# Fitting a minibinder to a Clostridiaceae nucleotidyltransferase domain

A leucine on a target helix is the landmark of this site, with a phenylalanine, a leucine and a tyrosine from the starting binder gathered around it. Nearby lie a methionine, several acidic side chains and an asparagine-bearing loop. The target is a polymerase beta nucleotidyltransferase domain-containing protein from Clostridiaceae, and the binder is a helical minibinder of 63 residues.

Target sequence: MNLVEDDDLYNKEEIIKLLKSEEIIEKFKSENINSVVVFGSVLTEEFEDYSDVDIAILSENKISLNNIMELEESLSSILKREIDIIDLNNENLSLRFKVSVYDSGIVIYNDKLDLYSKDYNKTDIIYKNNEEFRYFRERDVIYDE

Starting binder: SAEFAYLKTAEAIFAEDERLADAGDNDRWIRLHEWAFDQLGDPADLRRLKRNYRGAKEARRRQ

The two are predicted to dock like this:
């Protein structure tokens, strides 16, 4: 009867299910967070028993360091591992990082403002413009004019 | 890089007001970390800053 209590580790599927639970989603909503994306190793075969869980957020208004860290602590208590929350509104994040989040991440919460789609489309447009620029350069070299 | 520029700014703030830093004023340390959080964009730097912030708040709570 007590064997289940000795297993304190959640596997990656259980973590995703917990993150989508009403309890955890309400914590994001109470901080006025509009979109939540899970990314990083939790979505891969590289996820280990004590690996951190990486979460990206979007909100209409900026969220303070203190509030982010309080949320991380609350989620860490439930998921029994460290939680790292990245605010995608941070203007100093590199394009490459944001692209990687949008390419590999999964949306676990998105409200009617749909900040996820708006920021994804903005990021995708910027990335494709950079790709077009790189393509045209390679074409010019090939022509050897 | 932006990290280098922000670290130089934080260093200048500490150097300008050594009396406040030397007094063990964790409130100034906490406010500086909050400012630096708004300036950093590298996820590894943000994680390190959060760790230091947690340590500073813990030290203040024990004082």
């Amino acid at each position: 009867m007590n064997l289940v209590e000795d297993d304190d580790l959640y596997n990656k599927e259980e973590i995703i299910k917990l993150l989508k639970s009403e309890e955890i989603i309400e914590k994001f909503k109470s901080e006025n967070i509009n979109s939540v994306v899970v990314f990083g190793s939790v979505l891969t075969e590289e996820f280990e028993d004590y690996s951190d869980v990486d979460i990206a957020i979007l909100s209409e208004n900026k969220i303070s360091l203190n509030n982010i860290m309080e949320l991380e602590e609350s989620l860490s208590s439930i998921l029994k591992r460290e939680i790292d929350i990245i605010d995608l509104n941070n203007e100093n994040l590199s394009l490459r990082f944001k692209v990687s989040v949008y390419d590999s991440g999964i949306v676990i919460y998105n409200d009617k403002l749909d900040l996820y789609s708006k920021d994804y489309n903005k990021t995708d447009i910027i990335y494709k413009n950079n790709e077009e620029f790189r393509y045209f350069r390679e074409r010019d070299v090939i022509y050897d004019e | 890089s932006a990290e280098f520029a922000y670290l130089k700014t934080a260093e200048a703030i500490f150097a300008e007001d050594e009396r406040l830093a030397d007094a063990g004023d964790n409130d100034r340390w906490i406010r500086l970390h909050e400012w630096a959080f708004d300036q950093l964009g590298d996820p590894a730097d943000l994680r390190r800053l959060k760790r230091n912030y947690r340590g500073a708040k813990e030290a203040r709570r024990r004082q």

All structures and binding effects here are computed, and none is measured. Each trial is compared with the reference, meaning the best design so far.

At the start, binder Phe37, Leu49 and Tyr53 surround that leucine, target Leu65. Binder Asp38, Arg47 and Lys50 form salt bridges, while the backbone at the end of the binder's second helix hydrogen-bonds to target Asn90 and Asn92.

## The turn after helix 2 and the binder's N-terminus

Trial 1 combines W35Y, D38E and G41S, and the model suggests that they hinder recognition of the target. Binder position 35 has no lasting contact either way. The longer Glu38 keeps the salt bridge to target Lys62 but no longer lies against it. Where glycine only grazed the target loop, Ser41 rests on Asn92 and Leu93 and hydrogen-bonds to the Asn92 backbone. Binder Gln39 loses its own bond to Asn92, so the new contacts may come at a price. The starting design remains the reference.

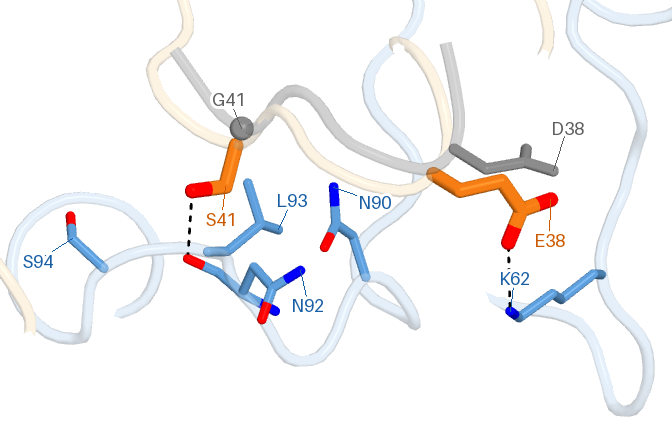
G41S and D38E near target Lys62, Asn92 and Leu93, with old side chains in gray, new ones in orange and target residues in blue. Dashes in these pictures mark polar contacts in a single prediction; the text follows the consensus of the predictions, so the two can differ.

Trial 2 is Y6H, and according to the prediction this variant binds far better than the reference. Neither tyrosine nor histidine at this binder loop position holds a contact with the target, so direct contacts do not explain the gain. An effect on how the binder folds or settles onto the site is possible. Y6H is carried forward in the new reference.

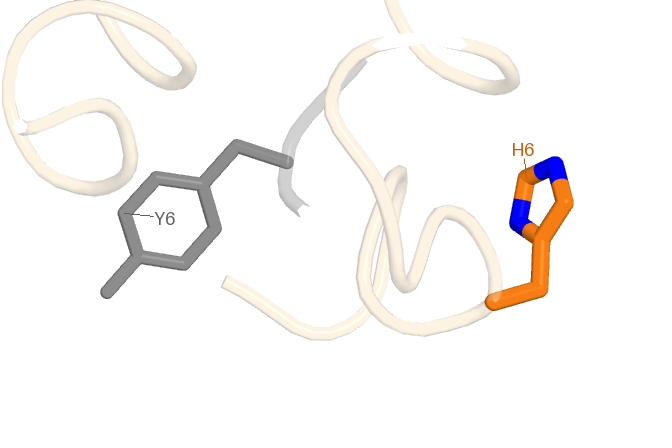
Y6H, with the old binder laid onto the new pose and no target residue close enough to draw.

## Helix 3 against the target's helix and strands

Trial 3 brings Q39L, R47Y and Y53L, which together weaken the predicted association. Binder position 39 still bonds to target Asn92, since it does so through its backbone. Tyr47 trades arginine's packing and salt bridge with target Asp84 for a hydrogen bond to Glu82. Leu53 still covers target Leu65 and Met69 but no longer reaches Asn66. Binder Lys50 gains contact with Leu65 and binder Arg54 pairs with target Glu72. The lost Asp84 charge pair is a plausible cost, although no edit is isolated.

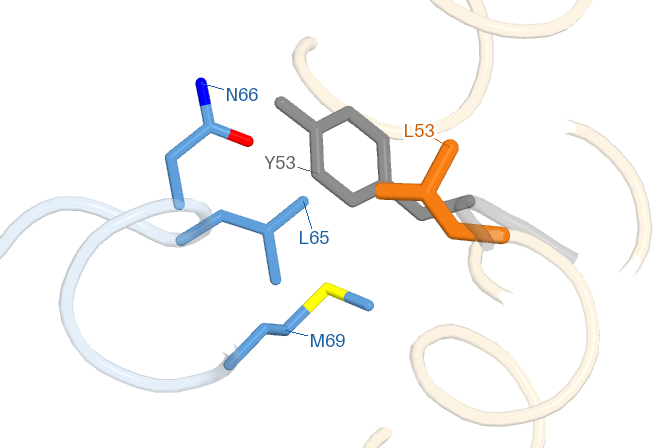
Y53L beside target Leu65, Asn66 and Met69.

Trial 4, L46I, is computed to perform worse than the reference. Binder Leu46 only brushes target Ile86, Asn90 and Leu93, and isoleucine keeps the last two of these light contacts, while binder Asp38 gains packing against target Lys62. The two isomers are similarly hydrophobic, so I suspect shape: isoleucine branches next to the backbone and tends to sit less comfortably in a helix.

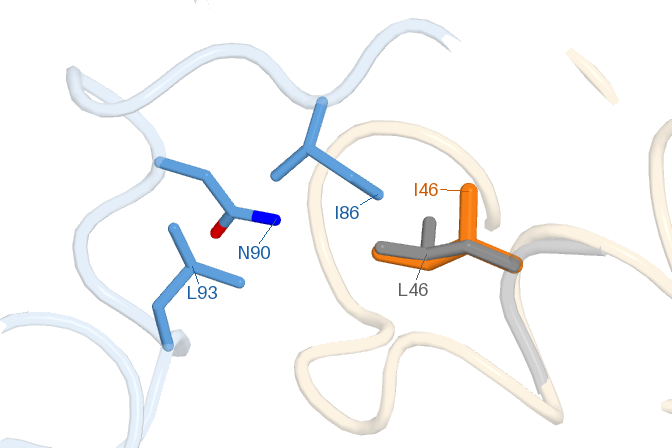
L46I near target Ile86, Asn90 and Leu93.

## Around target Leu65 and Met69

Trial 5 introduces E34D, F37N and L40F, and the binder is expected to hold the target far more loosely. Binder Glu34 hardly reaches target Leu65, whereas Asp34 forms a salt bridge with target Lys62, rests on Ser64 and bonds to the Leu65 backbone. Binder Phe40 retains the backbone bond to target Asn90, and binder Lys50 adds contact with Leu65. Asn37 still meets Leu65 too, but offers a small polar amide in place of a hydrophobic ring. That mismatch may outweigh the added contacts.

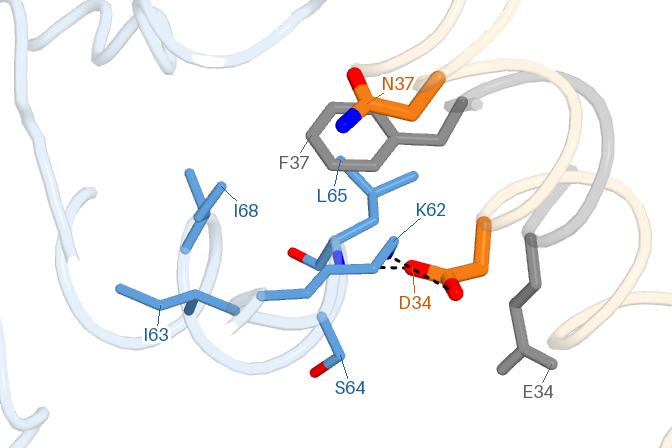
F37N and E34D facing target Lys62, Ser64, Leu65 and Ile68.

Trial 6 makes L40Q, P43Y and K50N, which the model suggests greatly hinder recognition. In the reference, binder Leu40 bonds through its backbone to target Asn90, and binder Pro43 rests on target Phe97. Binder Lys50 lies along target Met69 and Glu72, pairs with Glu72 and Asp84, and bonds to the Ile85 backbone. The variant cannot be placed reliably, so its contacts are unknown. Asparagine lacks lysine's reach and charge, and replacing proline could alter the start of helix 3, but the effects cannot be separated.

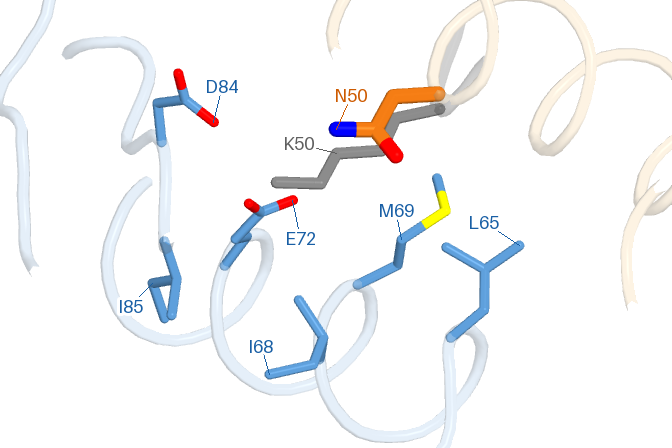
K50N laid onto the earlier design's pose, with target Met69, Glu72, Asp84 and Ile85.

Trial 7 carries F37I, G41F and R54I, and is predicted to bind far worse than the reference. The edits remove the ring on target Leu65, the glycine skirting the target's Asn92 loop, and an arginine that lies on target Met69 and pairs with Glu73. Again no trustworthy placement emerges. A bulky ring may crowd the turn, and isoleucine cannot form a salt bridge, but either explanation is an inference.

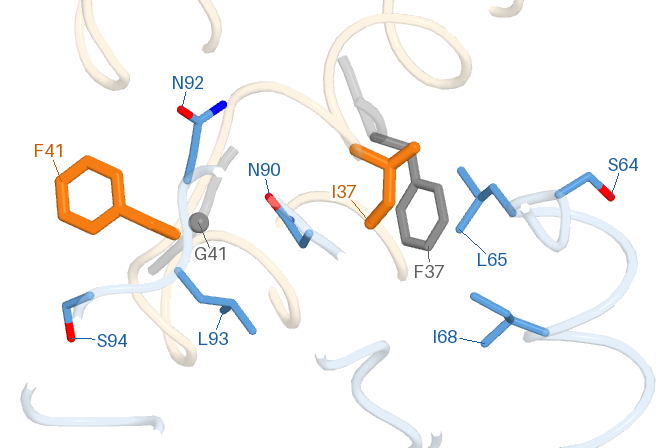
F37I and G41F with target Leu65, Ile68, Asn90, Asn92 and Leu93.

Trial 8, Y53V, leaves the modelled association about where it is. Binder Tyr53 spans target Leu65, Asn66 and Met69, while valine reaches only Met69. Binder Lys50 picks up Leu65 and binder Arg54 gains a salt bridge to target Glu72, so these long, flexible neighbours may make up for the smaller side chain. The reference keeps tyrosine.

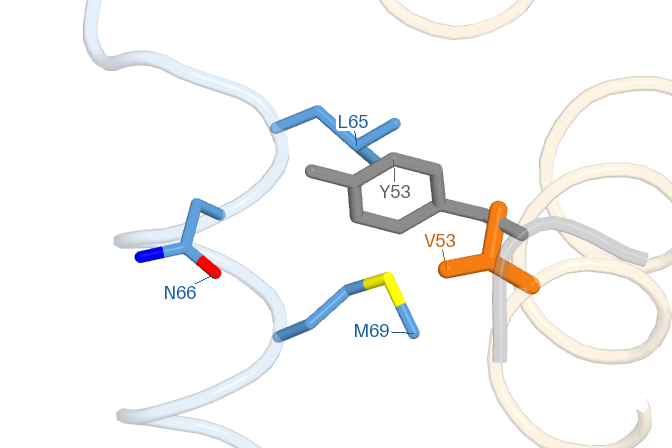
Y53V next to target Leu65, Asn66 and Met69.

## Both sides of the turn between helices 2 and 3

Trial 9 is A44E, which in the prediction performs on par with the reference. Neither side chain engages the target consistently. Binder Arg47 gains a salt bridge to target Asp54 with no evident benefit, perhaps because surface charge pairs must compete with water. The edit is not kept.

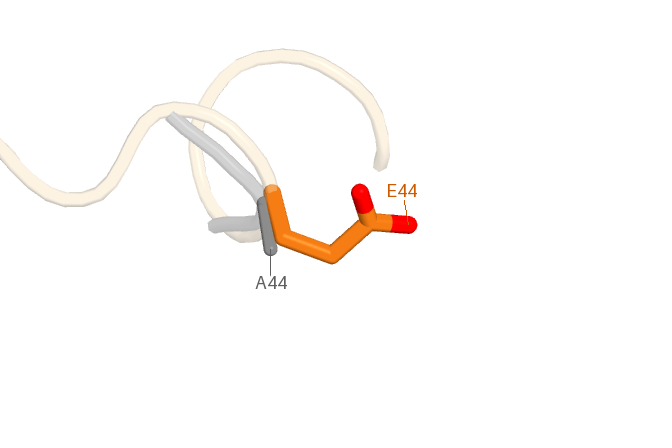
A44E, with no target residue near enough to be shown.

Trial 10 applies T9S, F37A and K57L, and the binder is predicted to bind more loosely. Binder position 9 has no regular target contact before or after. Ala37 still touches target Leu65, though a methyl group covers much less than a phenyl ring. Leu57 cannot make lysine's hydrogen bond to target Asn66 and merely skims it. Either loss could contribute.

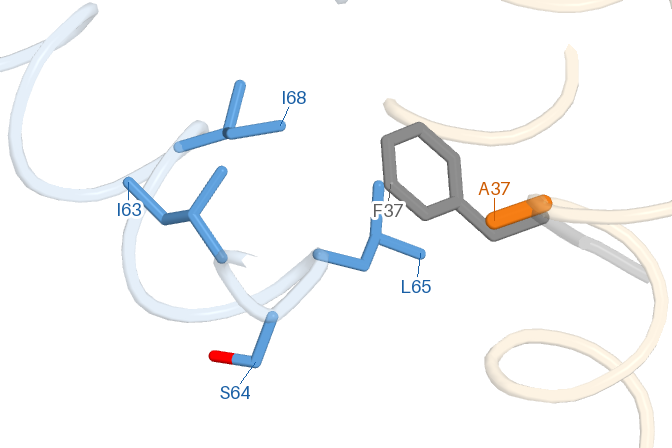
F37A opposite target Ile63, Ser64, Leu65 and Ile68.

Trial 11 joins F37A with D38E and G41S, and the model points to much poorer recognition. Binder Ala37 stays on target Leu65 and adds a backbone bond to Asn90. Binder Glu38 keeps its links to target Lys62 and Asn92 and now also lies against the lysine. Binder Ser41 rests on target Leu93 and bonds backbone to backbone with Ser94. Elsewhere, binder Lys50 and Arg54 gain target Leu65 and Glu72 respectively, while binder Gln39 loses its Asn92 bond, as in trial 1. I read this as a missing ring compounded by a disturbed turn, though neither is tested alone.

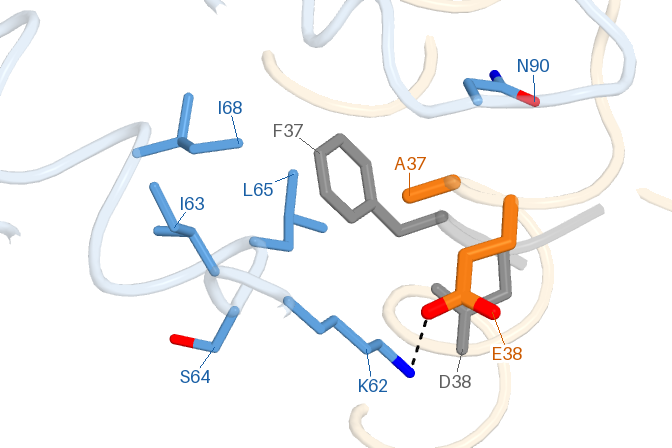
F37A and D38E with target Lys62, Leu65, Ile68 and Asn90.

Trial 12 is L46F, and by the prediction it binds far worse than the reference. Leucine's glancing contacts with target Ile86, Asn90 and Leu93 give way to a complex too uncertain to interpret. This single edit keeps the position hydrophobic, so the likely problem is a rigid ring that does not fit the available space.

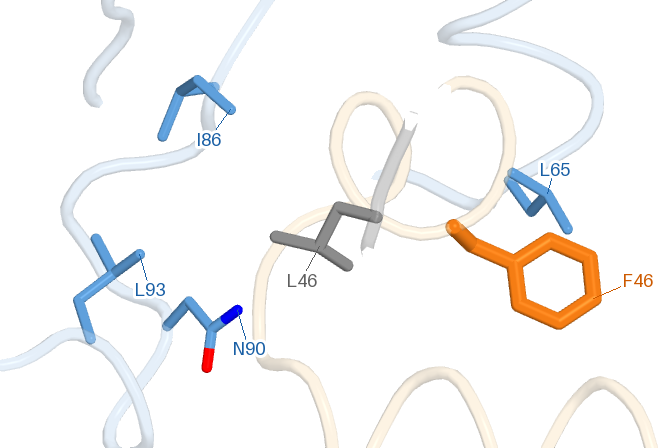
L46F laid onto the earlier design's pose, among target Leu65, Ile86, Asn90 and Leu93.

Trial 13 combines D38P, L46M and R47A, which weaken the computed association. Flexible Met46 makes firmer contact with target Leu93 than leucine does. Binder Pro38 keeps the backbone bond to target Asn92 but gives up the Lys62 salt bridge, and binder Ala47 loses target Asp84 altogether. Those lost charge pairs, or the strain of a proline in a helix, could mask whatever methionine does by itself.

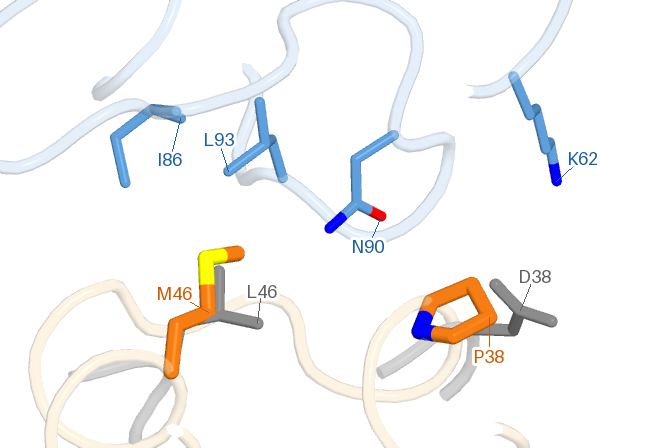
D38P and L46M near target Lys62, Ile86, Asn90 and Leu93.

Trial 14, F37Y, is expected to perform much like the reference. Tyrosine lies against target Leu65 as phenylalanine does, and its hydroxyl finds no new partner on the target. This fits the idea that the ring is the useful part of the side chain. Phe37 stays.

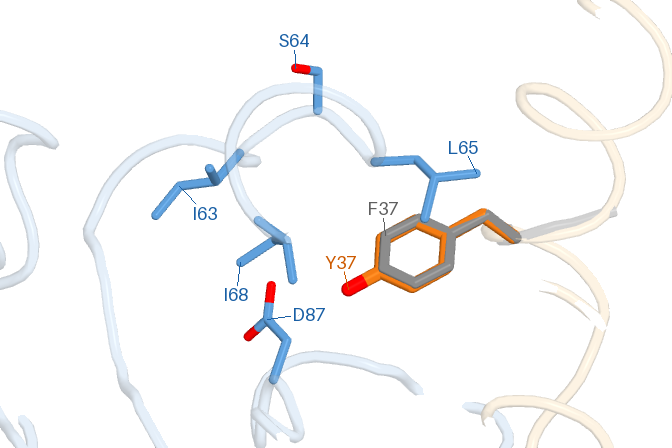
F37Y beside target Leu65, Ile68 and Asp87.

## The edge of the interface and the face of helix 3

Trial 15 introduces A12E, H33L and N52V, and the binder is predicted to bind more tightly. Binder positions 12 and 52 make no sustained target contact, and position 33 only grazes target Leu65 as either residue, so the contacts offer little explanation. Leucine and valine might improve the binder's internal packing, but no single edit can take the credit. All three join Y6H in the new reference.

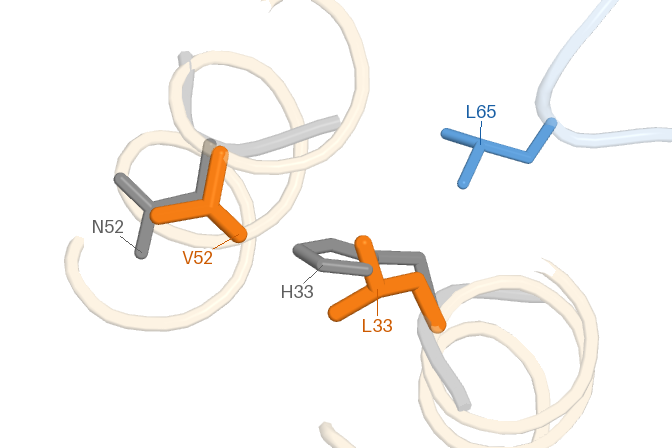
H33L and N52V with target Leu65.

Trial 16 is L46D, which the model suggests severely hinders recognition. In this reference, binder Leu46 has only a faint contact with target Asn90, and aspartate holds none. The binder also shifts on the target, and its Arg47 loses both packing and salt bridge with target Asp84. A charge in a spot suited to leucine probably disrupts how helix 3 is seated.

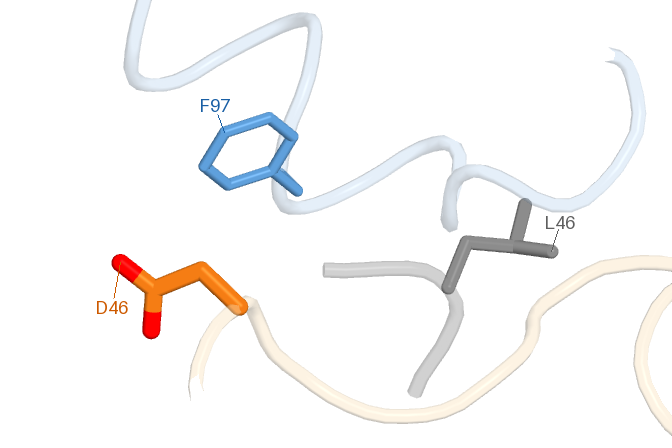
L46D and target Phe97, with the old binder laid onto the new pose.

Trial 17, K50A, does not appreciably alter the predicted association. Lysine's whole network with target Met69, Glu72, Asp84 and Ile85 disappears, leaving alanine just within reach of Leu65 and Glu72. However, binder Arg51 now forms salt bridges with target Asp52, Glu82 and Asp84. The acidic patch seems able to accept its positive charge from a neighbouring position. The reference retains Lys50.

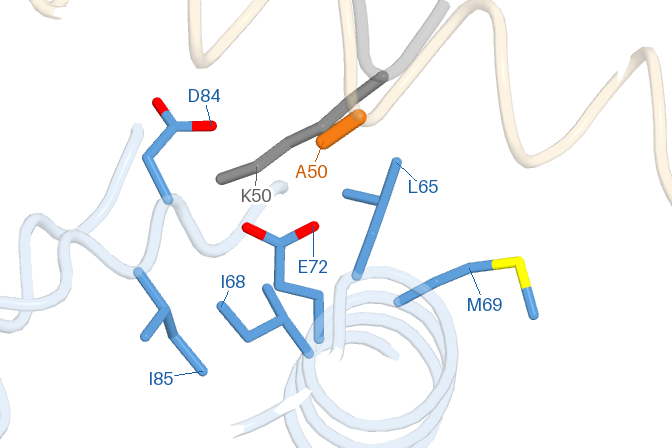
K50A facing target Leu65, Met69, Glu72, Asp84 and Ile85.

Trial 18 makes L33F, Y53F and R54I, and the variant is computed to perform far worse than the reference. Binder position 33 still only skims target Leu65, and binder Phe53 keeps tyrosine's contacts with target Leu65, Asn66 and Met69. Binder Ile54 stays on Met69 but loses the salt bridge to target Glu73. That is the clearest change in contacts, although a larger residue at 33 could also disturb the binder's own packing.

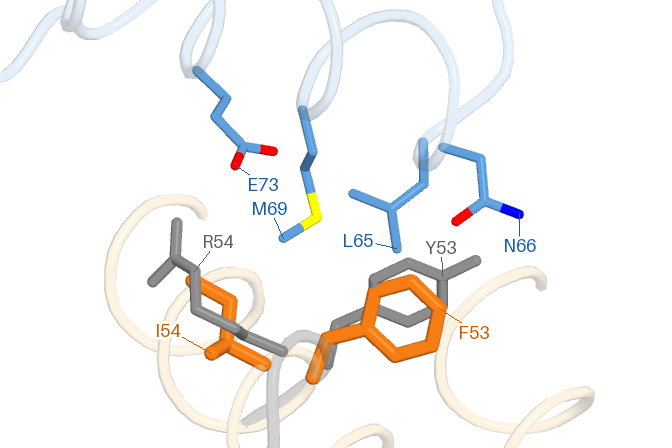
Y53F and R54I against target Leu65, Asn66, Met69 and Glu73.

## What the site asks of a binder

The best design overall comes from trial 15. It carries Y6H, A12E, H33L and N52V, has a confidently modelled interface, and is predicted to bind far better than the start.

Final binder: SAEFAHLKTAEEIFAEDERLADAGDNDRWIRLLEWAFDQLGDPADLRRLKRVYRGAKEARRRQ

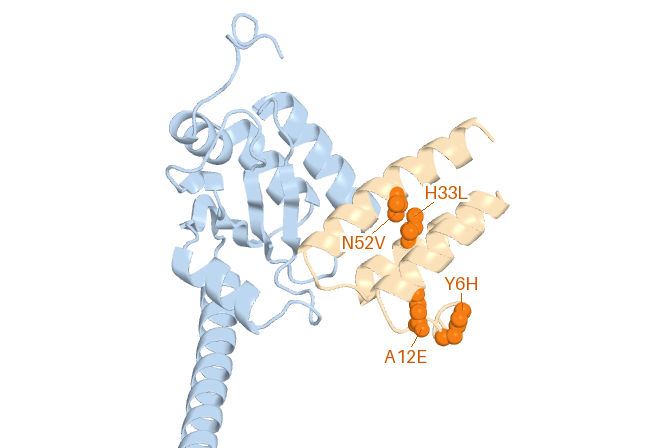
The whole final complex, with the target in pale blue, the binder in pale orange and side chains that differ from the start as orange spheres.

The predictions favor hydrophobic cover for target Leu65, Ile68 and Met69, supplied by binder Phe37, Leu49 and Tyr53, with binder Pro43 on target Ile86 and Phe97. Position 37 appears to prefer an aromatic ring: tyrosine is tolerated, while every variant without a ring fares worse, always alongside other edits. Position 53 is more forgiving and accepts valine. The cleanest evidence concerns binder Leu46, where isoleucine, phenylalanine and aspartate each reduce predicted binding despite its slight contact with the target.

Around that patch, the predictions favor complementary charges: binder Asp38 for target Lys62, Arg47 for target Asp84, and Arg54 for target Glu73. Binder Lys50 serves target Glu72 and Asp84, though Arg51 can apparently compensate for its loss, and binder Lys57 adds a hydrogen bond to target Asn66. Binder positions 38 to 40 hold target Asn90 and Asn92 through their backbone. Combinations that enlarge the adjoining Gly41 or remove Arg47 or Arg54 are consistently disfavored, so those edits are best avoided. The predicted gains come from leaving these contact residues in place and changing positions with little or no direct contact with the target.